Client: The target is preprotein translocase subunit SecB from an unclassified Flavonifractor.

Target sequence: MSSTGNVESIVKLKHLYFDKINFWRSGAKVSANDLVLNFTKSYEFNEAHDGCLVRLECNIHDATNAIIRLSVSVTGEFLCSETNLVRRDQLLRKNTLAILFPYVRSQISLVTAQPELVPIVLPPMNIESVFENSEES

Starting binder: NNITEEEIGGRTRTTVTITYKNLLLALMKATRERLAKIPPGSPEGIRLRAFLAFLKRLQKQKV

Folding the sequences together gives this model.
């Protein structure tokens, strides 16, 4: 049973597309532990503030930026029917990322499933925790 | 974790930087903390121990 319950979703994904998928490798190896990850989020709200284009991007590269480089970015168009303005803003900023993150995870694994390369796998996780540990307000 | 924020055209763009090592360590820590609070033989306990083993395997990879 889902921990989010059985209520209808008030955050709806209308459109989804990958706006960037880039992968380059030198062919040399590097420890996965030395990979640097950049998670980027951005929001573009409509005038009514009941919809948002949400983008989630993950950039991965080795410490020298000379061995392996990967970028995946996904954009989702969301609508939210919640009437409380504070809660609506929170849903459009947080639940949307949770919806997008599995797409980023899947694409990273797919792109790195290459000959003589162990796929780079992001574990399932709450992507909000990555951003929340950095947002102190 | 390093964070940057940029305002471009009325949009806030937020980036967090973390190493794969530190991401895995944070997830393992959270998983171990949850495991300490639940019965080991419970369905959640079994699932979380499997998840911890998976994270440890990821720690050992070369790419």
């Amino acid at each position: 049973m889902s921990s989010t319950g059985n209520v209808e979703s008030i955050v709806k994904l209308k459109h989804l597309y990958f706006d960037k998928i880039n992968f380059w490798r030198s062919g040399a190896k590097v420890s996965a532990n030395d990979l640097v990850l950049n998670f980027t989020k951005s929001y573009e709200f409509n005038e009514a503030h009941d919809g948002c284009l949400v983008r989630l991007e993950c950039n991965i590269h080795d410490a020298t930026n000379a061995i392996i480089r990967l970028s995946v970015s996904v954009t989702g168009e969301f609508l939210c029917s919640e009437t409380n303005l504070v809660r609506r803003d929170q849903l459009l900023r947080k639940n949307t990322l949770a919806i997008l993150f599995p797409y980023v995870r899947s694409q990273i694994s797919l792109v790195t499933a290459q000959p003589e390369l162990v796929p780079i796998v992001l574990p399932p996780m709450n992507i909000e925790s990555v951003f929340e540990n950095s947002e102190e307000s | 974790n390093n964070i940057t924020e940029e305002e471009i055209g009325g949009r806030t763009r937020t980036t967090v930087t973390i190493t794969y090592k530190n991401l895995l360590l944070a997830l393992m820590k959270a998983t171990r903390e949850r495991l300490a609070k639940i019965p080991p033989g419970s369905p959640e306990g079994i699932r979380l121990r499997a998840f911890l083993a998976f994270l440890k395997r990821l720690q050992k990879q070369k790419v």

Consultant: All structures and outcomes here are computed, with each predicted complex judged at its interface, and none is measured.

Client: The first trial changes the binder by p.Arg11Met + p.Tyr20Glu + p.Leu24His. What happens?

Consultant: Binder Arg11 forms a salt bridge with target Glu44, Tyr20 touches target Ala32 and hydrogen-bonds to the Leu35 and Val121 backbones, and Leu24 meets target Pro123. The set is predicted to be very harmful. The variant cannot be placed reliably, so its contacts are unknown, though a charge in nonpolar surroundings may contribute.

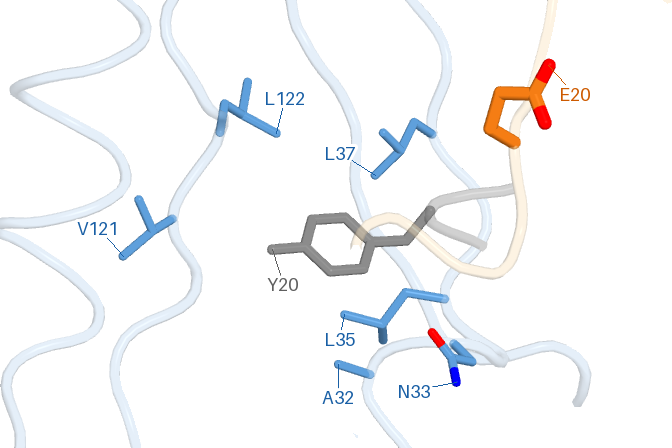
Binder p.Tyr20Glu is overlaid on the earlier pose near target Ala32, Leu35 and Val121, with the old side chain gray, the new orange and target residues blue. Dashes in these pictures mark polar contacts in a single prediction; the text goes by what most predictions agree on, which may be fewer bonds.

Client: What about p.Thr14Ser + p.Gln61Ala + p.Val63Ala?

Consultant: Binder Thr14 touches target Lys41 and Phe131, while Gln61 and Val63 hold the tail against target Val30, Ala32 and Val118. Trimming them is predicted to be harmless, without gain, so the start remains the running best. Serine keeps the backbone bond to target Lys41, and the tail largely lets go, suggesting its grip is dispensable.

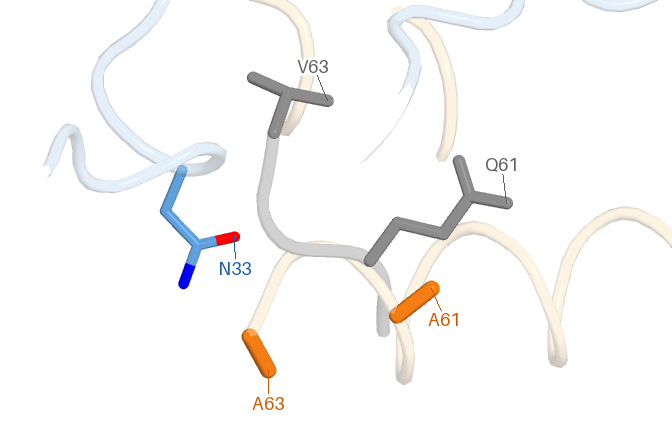
Binder p.Val63Ala + p.Gln61Ala appear near target Asn33, with the old binder overlaid on the new pose.

Client: And p.Thr14Asn + p.Val16Ile + p.Leu27Lys?

Consultant: On the binder's second strand, Thr14 meets target Lys41 and Phe131, and Val16 meets target Val130, Phe131 and Ser134. Its helical Leu27 covers target Pro123 and Met125. The calculation disfavors this trial. Strand pairing survives, but binder Phe51 and Phe54 leave target Pro123, which may explain the cost.

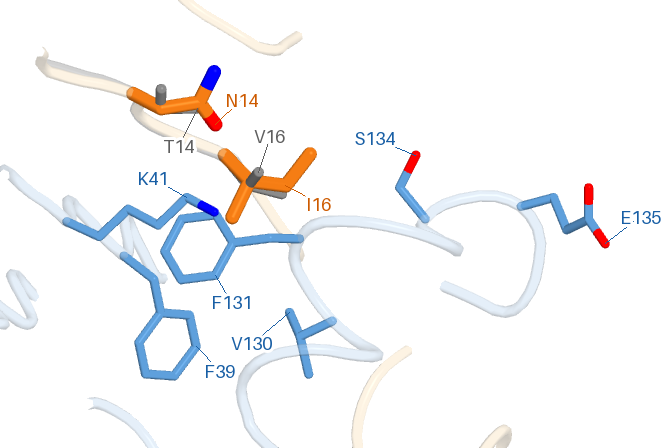
Binder p.Val16Ile + p.Thr14Asn are shown with target Phe39, Lys41 and Phe131.

Client: How does p.Ile3Phe + p.Leu27Gln + p.Leu55Lys + p.Lys62Leu fare?

Consultant: Binder Ile3 rests against target Ser134 and Glu135, Leu27 and Leu55 touch target Pro123, and Lys62 hardly engages. These replacements are predicted to be harmful. Binder Gln27 bonds to target Ser129 and Leu62 reaches target Ser31, but the binder's Phe51 and Phe54 again leave the proline. Thinner nonpolar cover there is a plausible cause.

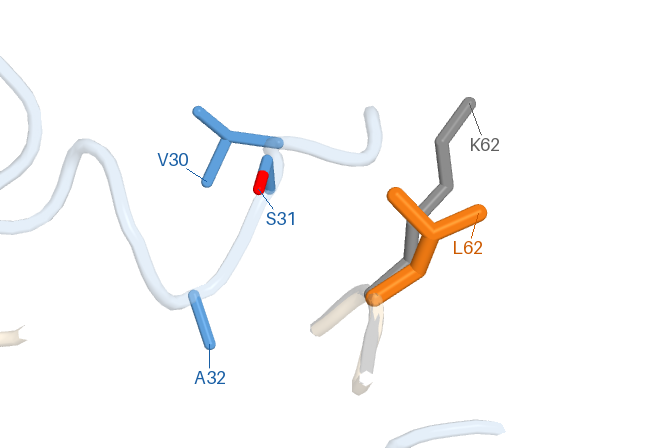
Binder p.Lys62Leu is drawn beside target Val30, Ser31 and Ala32.

Client: What comes of p.Ile3Val + p.Tyr20Leu + p.Lys62Leu?

Consultant: Binder Ile3 meets target Ser134 and Glu135, Tyr20 bonds to target Val121, and Lys62 is peripheral. The calculation finds little difference. Binder Val3 disengages and Leu62 touches target Ser31, while Leu20 lies against target Ala32 and Leu35, keeping its backbone bond. Another nonpolar residue can apparently stand in for tyrosine.

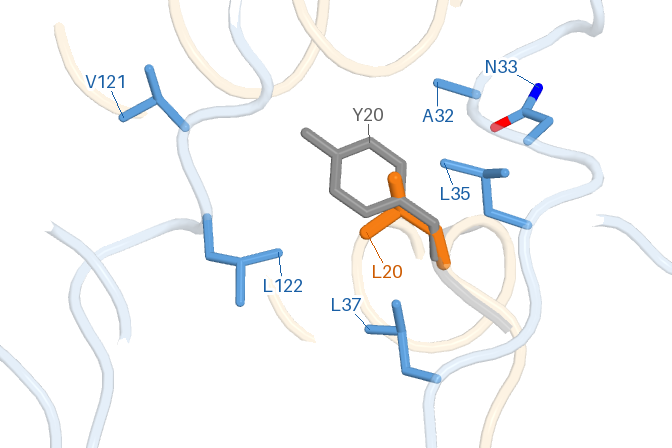
Binder p.Tyr20Leu sits among target Ala32, Leu35 and Val121.

Client: Next is p.Thr17Phe + p.Ile18Tyr + p.Tyr20Met + p.Leu23Val.

Consultant: Binder Thr17 bonds to target Asn38, Ile18 touches target Leu37 and Phe39, Tyr20 meets target Ala32, and Leu23 meets target Met125. The combination is predicted to be harmless, but is not kept. Binder Tyr18 bonds to the target's Val130 backbone and Met20 reaches target Leu37, perhaps offsetting helix contacts lost at target Pro123 and Met125.

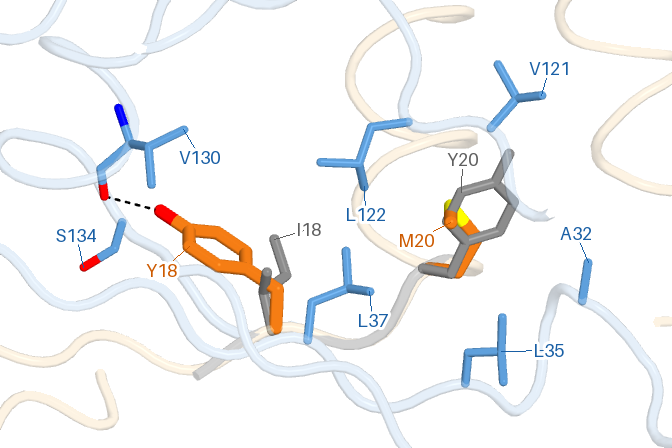
Binder p.Tyr20Met + p.Ile18Tyr appear with target Ala32, Leu37 and Val130.

Client: What about p.Ile3Lys + p.Thr12Lys + p.Phe51Tyr?

Consultant: Binder Ile3 touches target Ser134 and Glu135, Thr12 only brushes the target strand, and Phe51 covers target Pro123 and Pro124. This trial is predicted to be helpful and becomes the running best. Binder Lys3 and Tyr51 keep those contacts and add hydrogen bonds to the target backbone at Phe131 and Pro124, respectively, while binder Lys12 stays peripheral. The added bonds may explain the gain, although no replacement is isolated.

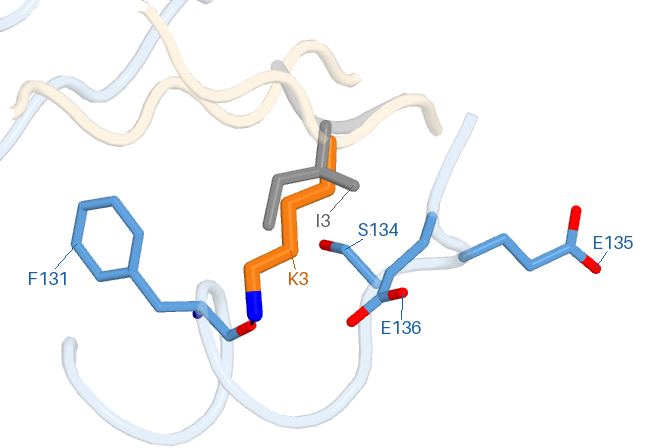
Binder p.Ile3Lys is shown beside target Phe131, Ser134 and Glu135.

Client: From that design, what does p.Lys12Gln + p.Leu23Tyr + p.Gln59Arg do?

Consultant: Binder Lys12 hardly engages, Leu23 touches target Met125, and Gln59's backbone bonds to target Asn33. The calculation neither favors nor disfavors the change. Binder Tyr23 reaches target Leu37, Phe39, Phe101 and Leu122, but the hydrogen bonds from binder positions 51 and 59 disappear, so gains and losses may cancel.

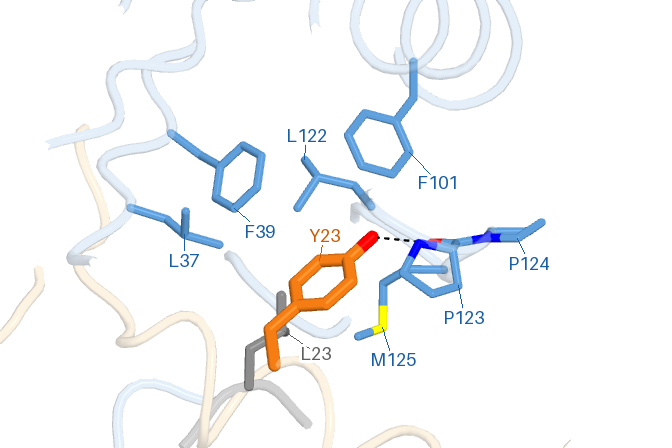
Binder p.Leu23Tyr is drawn among target Leu37, Phe39, Phe101 and Met125.

Client: And p.Asn1Ser + p.Asn2Thr + p.Arg11Val + p.Leu27Asn?

Consultant: Binder Asn1 touches target Ser134, Asn2 grazes target Ser137, and Leu27 covers target Pro123 and Met125. Binder Arg11 pairs with target Glu44 but lies near target Arg55. The calculation favors this set, making it the running best. Binder Val11 still touches target Glu44, Asn27 retains target Met125, and Leu23 gains target Leu37. Relief of repulsion between the arginines may outweigh the lost salt bridge, though the credit belongs to the whole set.

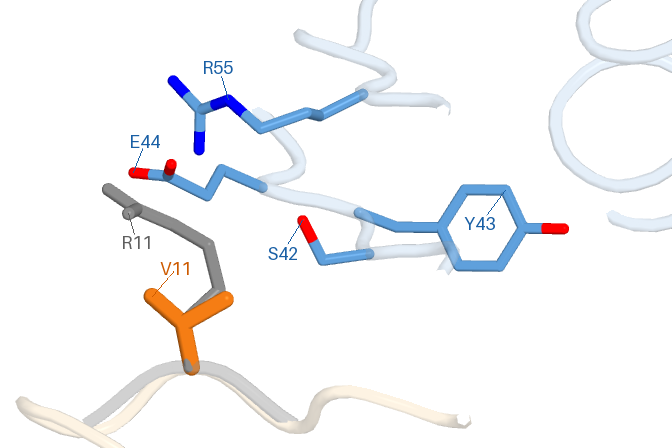
Binder p.Arg11Val appears with target Tyr43, Glu44 and Arg55.

Client: How does p.Val11Ile + p.Tyr20Glu + p.Lys62Arg + p.Val63Leu compare?

Consultant: Binder Val11 touches target Glu44, and Tyr20 nestles against target Ala32, Asn33 and Leu122. In the binder's tail, Lys62 is loose and Val63 holds target Val30. The result is strongly disfavored. Binder Ile11 keeps its contact, Leu63 detaches, and Glu20 lies against target Leu35 and Leu37. Burying a carboxylate beside leucines is probably costly.

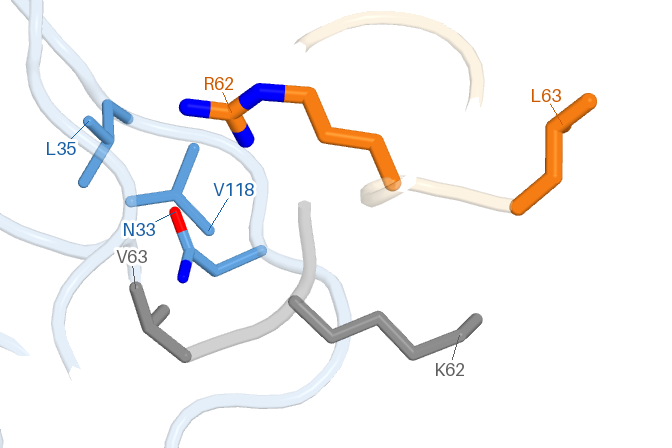
Binder p.Val63Leu + p.Lys62Arg appear near target Asn33, Leu35 and Val118, with the old binder overlaid on the new pose.

Client: What follows from p.Thr2Ile + p.Tyr20Phe + p.Phe54Leu?

Consultant: Binder Thr2 grazes target Ser134, Tyr20 bonds to the target's Val121 backbone, and Phe54 touches target Pro123. These replacements are predicted to be harmless, leaving the running best unchanged. Binder Phe20 keeps tyrosine's packing and adds target Leu37, while Leu54 shifts to target Pro124. The tyrosine hydroxyl seems optional.

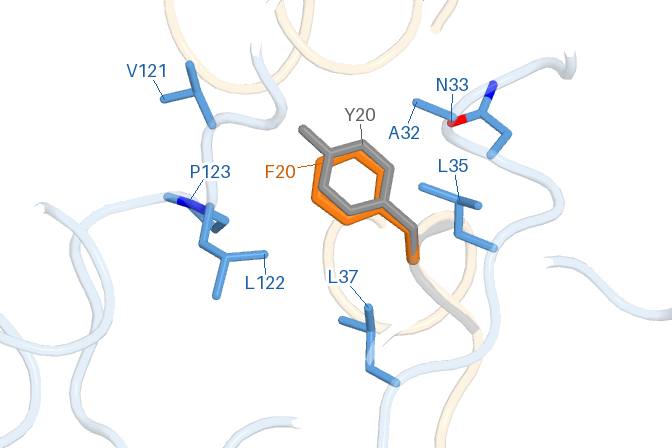
Binder p.Tyr20Phe sits among target Ala32, Leu37 and Leu122.

Client: And p.Thr15Gln + p.Thr19Trp + p.Tyr51Trp?

Consultant: Binder Thr15 bonds to target Thr40, Thr19 skims the target around Val36, and Tyr51 bonds to the target's Pro124 backbone. This trial is predicted to be very harmful. No dependable arrangement emerges, so contacts cannot explain it, although crowding by larger side chains is possible.

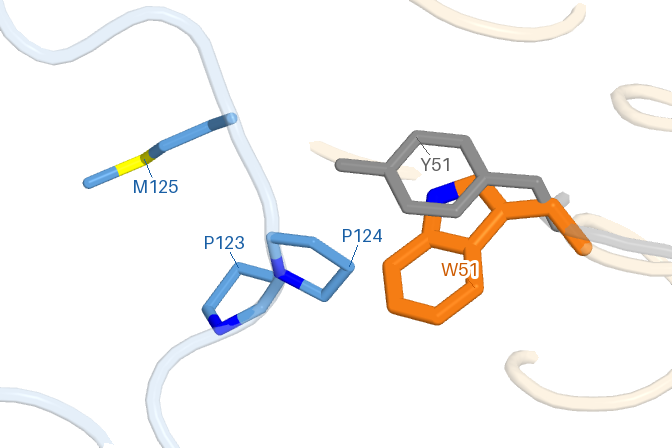
Binder p.Tyr51Trp is overlaid on the earlier pose beside target Pro123, Pro124 and Met125.

Client: What about p.Leu23Gln + p.Tyr51Met + p.Phe54Leu + p.Val63Gln?

Consultant: Binder Leu23 touches target Leu37 and Met125, Tyr51 and Phe54 cover target Pro124 and Pro123, and Val63 pairs with target Val30. The calculation strongly disfavors the set. Binder Gln63 bonds to target Val118, but Gln23 loses target Leu37, Met51 lacks tyrosine's hydrogen bond, and Leu54 disengages. The binder's helices probably cover this nonpolar surface less well.

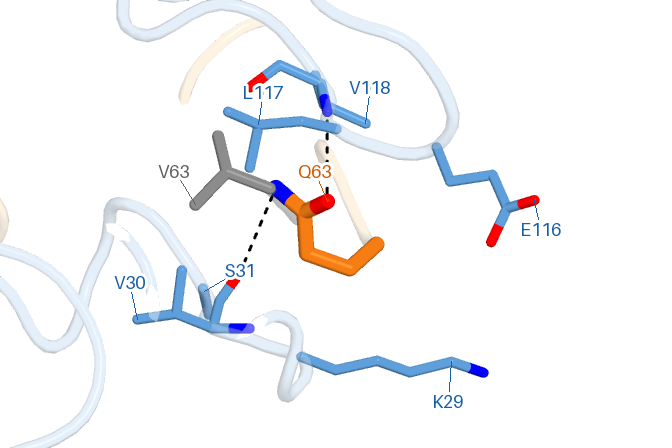
Binder p.Val63Gln appears near target Lys29, Val30 and Val118, with the old binder overlaid on the new pose.

Client: Next is p.Ser1Asn + p.Ile18Phe + p.Leu23Glu + p.Gln61Glu.

Consultant: Binder Ser1 and Gln61 make only glancing contact, whereas Ile18 touches target Phe39 and Leu23 touches target Leu37 and Met125. The predicted effect is very harmful. Binder Phe18 still meets the target strand, but Glu23 loses target Leu37 and Tyr51 loses its bond to target Pro124. As in the previous trial, polarity at binder position 23 is a likely contributor.

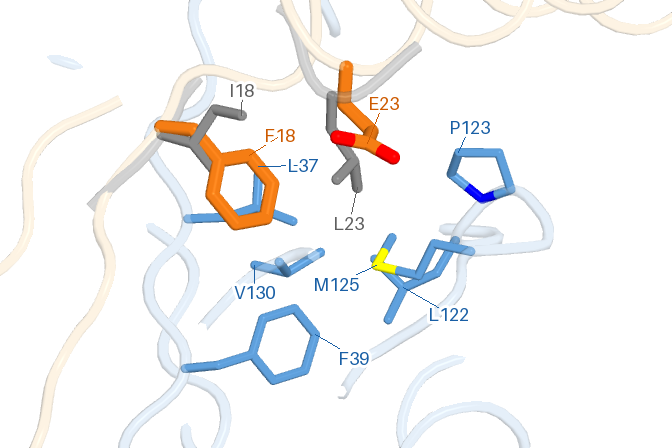
Binder p.Ile18Phe + p.Leu23Glu are shown with target Leu37, Phe39 and Met125.

Client: How does p.Thr2Phe + p.Thr17Val + p.Lys21Leu + p.Val63Tyr do?

Consultant: Binder Thr2 is peripheral, while Thr17, Lys21 and Val63 bond to target Asn38, Asn33 and Val30, respectively. It comes out about level in the calculation. Those bonds go, and binder Tyr63 settles against target Lys29, Leu117 and Val118. These edge contacts appear exchangeable.

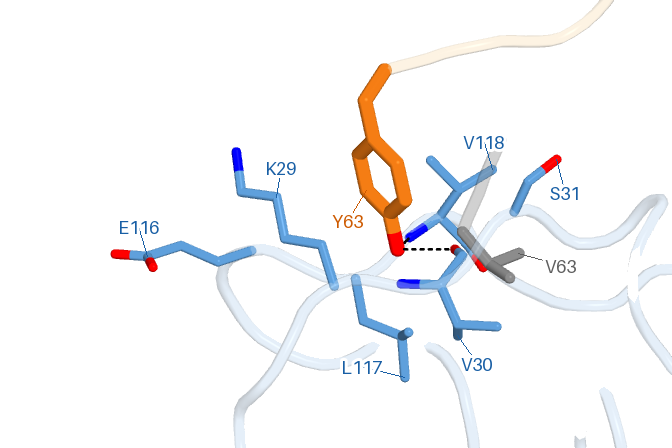
Binder p.Val63Tyr appears near target Lys29, Leu117 and Val118, with the old binder overlaid on the new pose.

Client: And p.Ser1Leu + p.Arg13Trp + p.Val16Phe + p.Asn27Tyr?

Consultant: Binder Ser1 hardly engages, Arg13 pairs with target Glu57, Val16 fits against target Val130, Phe131 and Ser134, and Asn27 touches target Met125. This combination is heavily disfavored by the calculation. Binder Trp13 trades the salt bridge for packing, and Tyr27 moves to target Pro123. Binder Phe16 keeps its backbone bond but loses the target helix, suggesting the ring is too large for valine's niche.

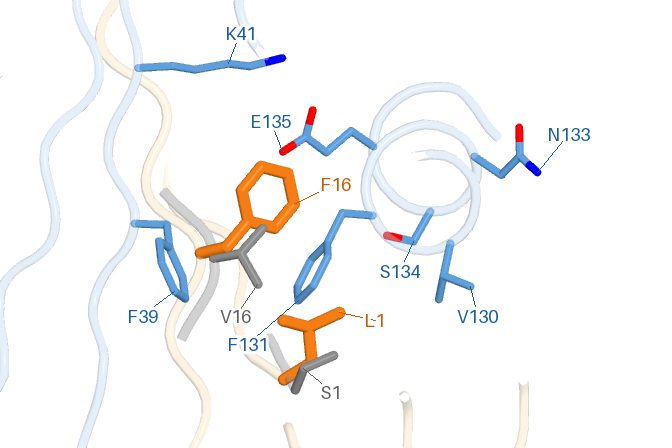
Binder p.Val16Phe + p.Ser1Leu are drawn with target Phe39, Val130, Phe131 and Ser134.

Client: What does p.Ser1Thr + p.Lys3Glu + p.Ile18Gln + p.Tyr20Arg give?

Consultant: Binder Ser1 grazes target Ser134, Lys3 bonds to target Phe131, Ile18 touches target Phe39, and Tyr20 meets target Ala32 and Leu122. The replacements are predicted to be very harmful. Binder Glu3 sits near the like-charged target Glu135, while Gln18 and Arg20 in the binder keep their backbone bonds but lose the former packing. Repulsion and poorer nonpolar contact could both matter.

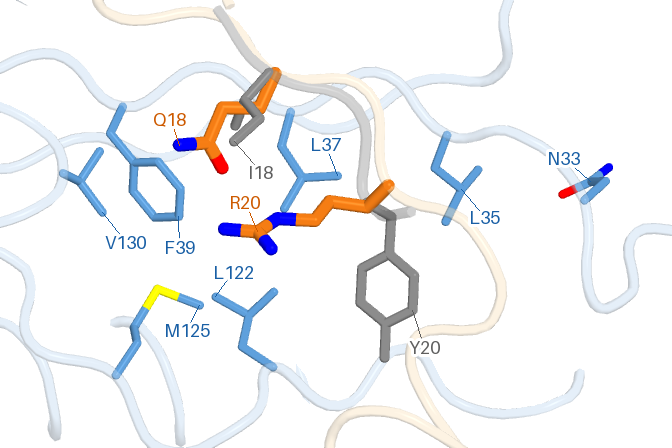
Binder p.Tyr20Arg + p.Ile18Gln appear beside target Leu37, Phe39 and Leu122.

Client: What about p.Ile18Phe + p.Tyr20Phe + p.Lys21Gly + p.Phe54Tyr?

Consultant: In order, the old residues touch target Phe39, Ala32, Asn33 and Pro123. The calculation strongly disfavors this trial. Binder Phe18 gains target Leu37 and Val130, but Gly21 keeps only its backbone bond and Tyr54 leaves the proline. Since binder Phe20 is tolerated in another trial, likelier causes are the lost proline contact, glycine loosening the helix, or strain around position 18.

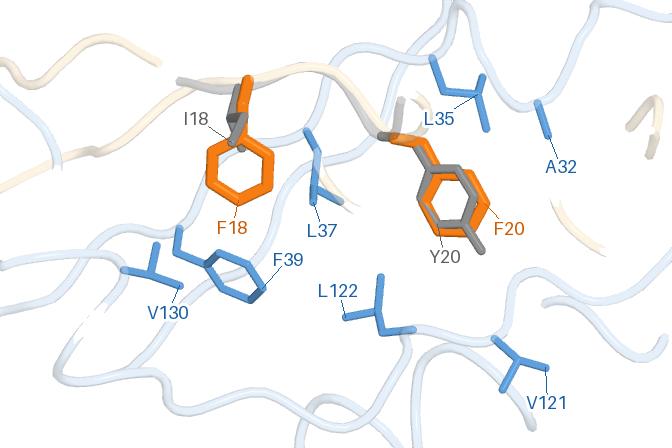
Binder p.Tyr20Phe + p.Ile18Phe sit among target Leu37, Phe39, Leu122 and Val130.

Client: And p.Arg13Leu + p.Thr14Gln + p.Thr19Met?

Consultant: Binder Arg13 pairs with target Glu57, Thr14 touches target Lys41 and Phe131, and Thr19 makes little contact. The set is predicted to be harmless and is not kept. Binder Leu13 retains target Thr40, Gln14 adds a hydrogen bond to target Lys41, and Met19 reaches target Asp34, perhaps compensating for the salt bridge.

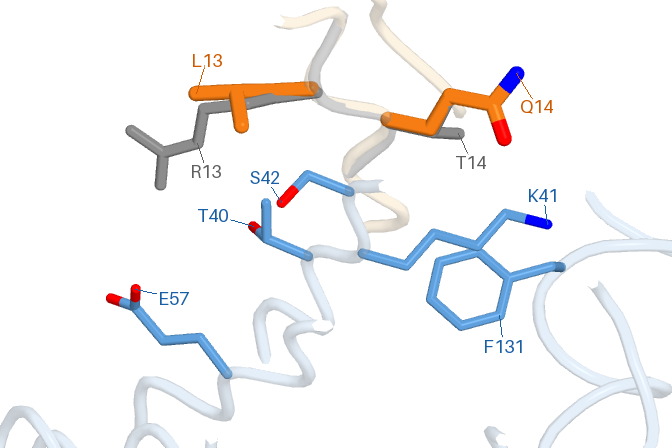
Binder p.Thr14Gln + p.Arg13Leu are shown with target Thr40, Lys41 and Glu57.

Client: Which design is best overall?

Consultant: It carries p.Ile3Lys + p.Thr12Lys + p.Phe51Tyr together with p.Asn1Ser + p.Asn2Thr + p.Arg11Val + p.Leu27Asn. The calculation strongly favors it over the start, and its interface is predicted with confidence.

Final binder: STKTEEEIGGVKRTTVTITYKNLLLANMKATRERLAKIPPGSPEGIRLRAYLAFLKRLQKQKV

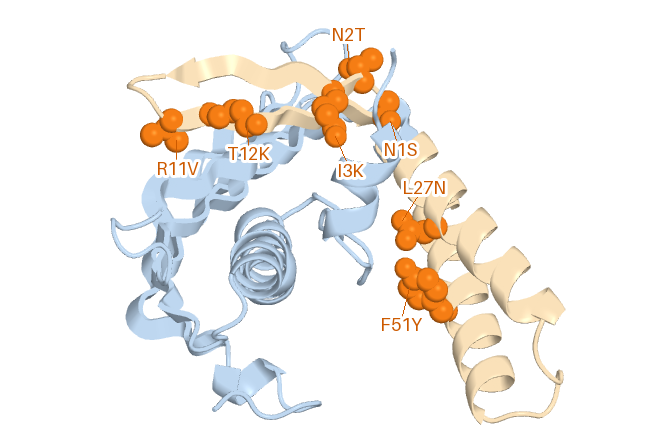
The whole final complex shows the target in pale blue and the binder in pale orange, with side chains that differ from the start as orange spheres.

Client: So what does this target want from a binder?

Consultant: The predictions favor backbone pairing of binder positions 14, 16, 18 and 20 with target Lys41, Phe39, Leu37 and Leu35, supported by nonpolar side chains. In the binder, that means compact valine at 16, isoleucine at 18, and aromatic or aliphatic residues at 20 and 23. Binder Leu24, Tyr51, Phe54, Leu55 and Leu58 cover target Pro123 and Pro124. The favored sets also give the binder hydrogen-bond donors at 3 and 51 that reach the target backbone, and a neutral residue at 11 near target Arg55. The binder's tail and salt bridges appear more negotiable.

The predictions disfavor sets that put charge at binder position 20, polar glutamine at 18 or 23, glutamate at 3 or 23, or phenylalanine at 16 or 18, along with several that uncover target Pro123. Because the replacements come in groups, each preference for a single position remains an inference.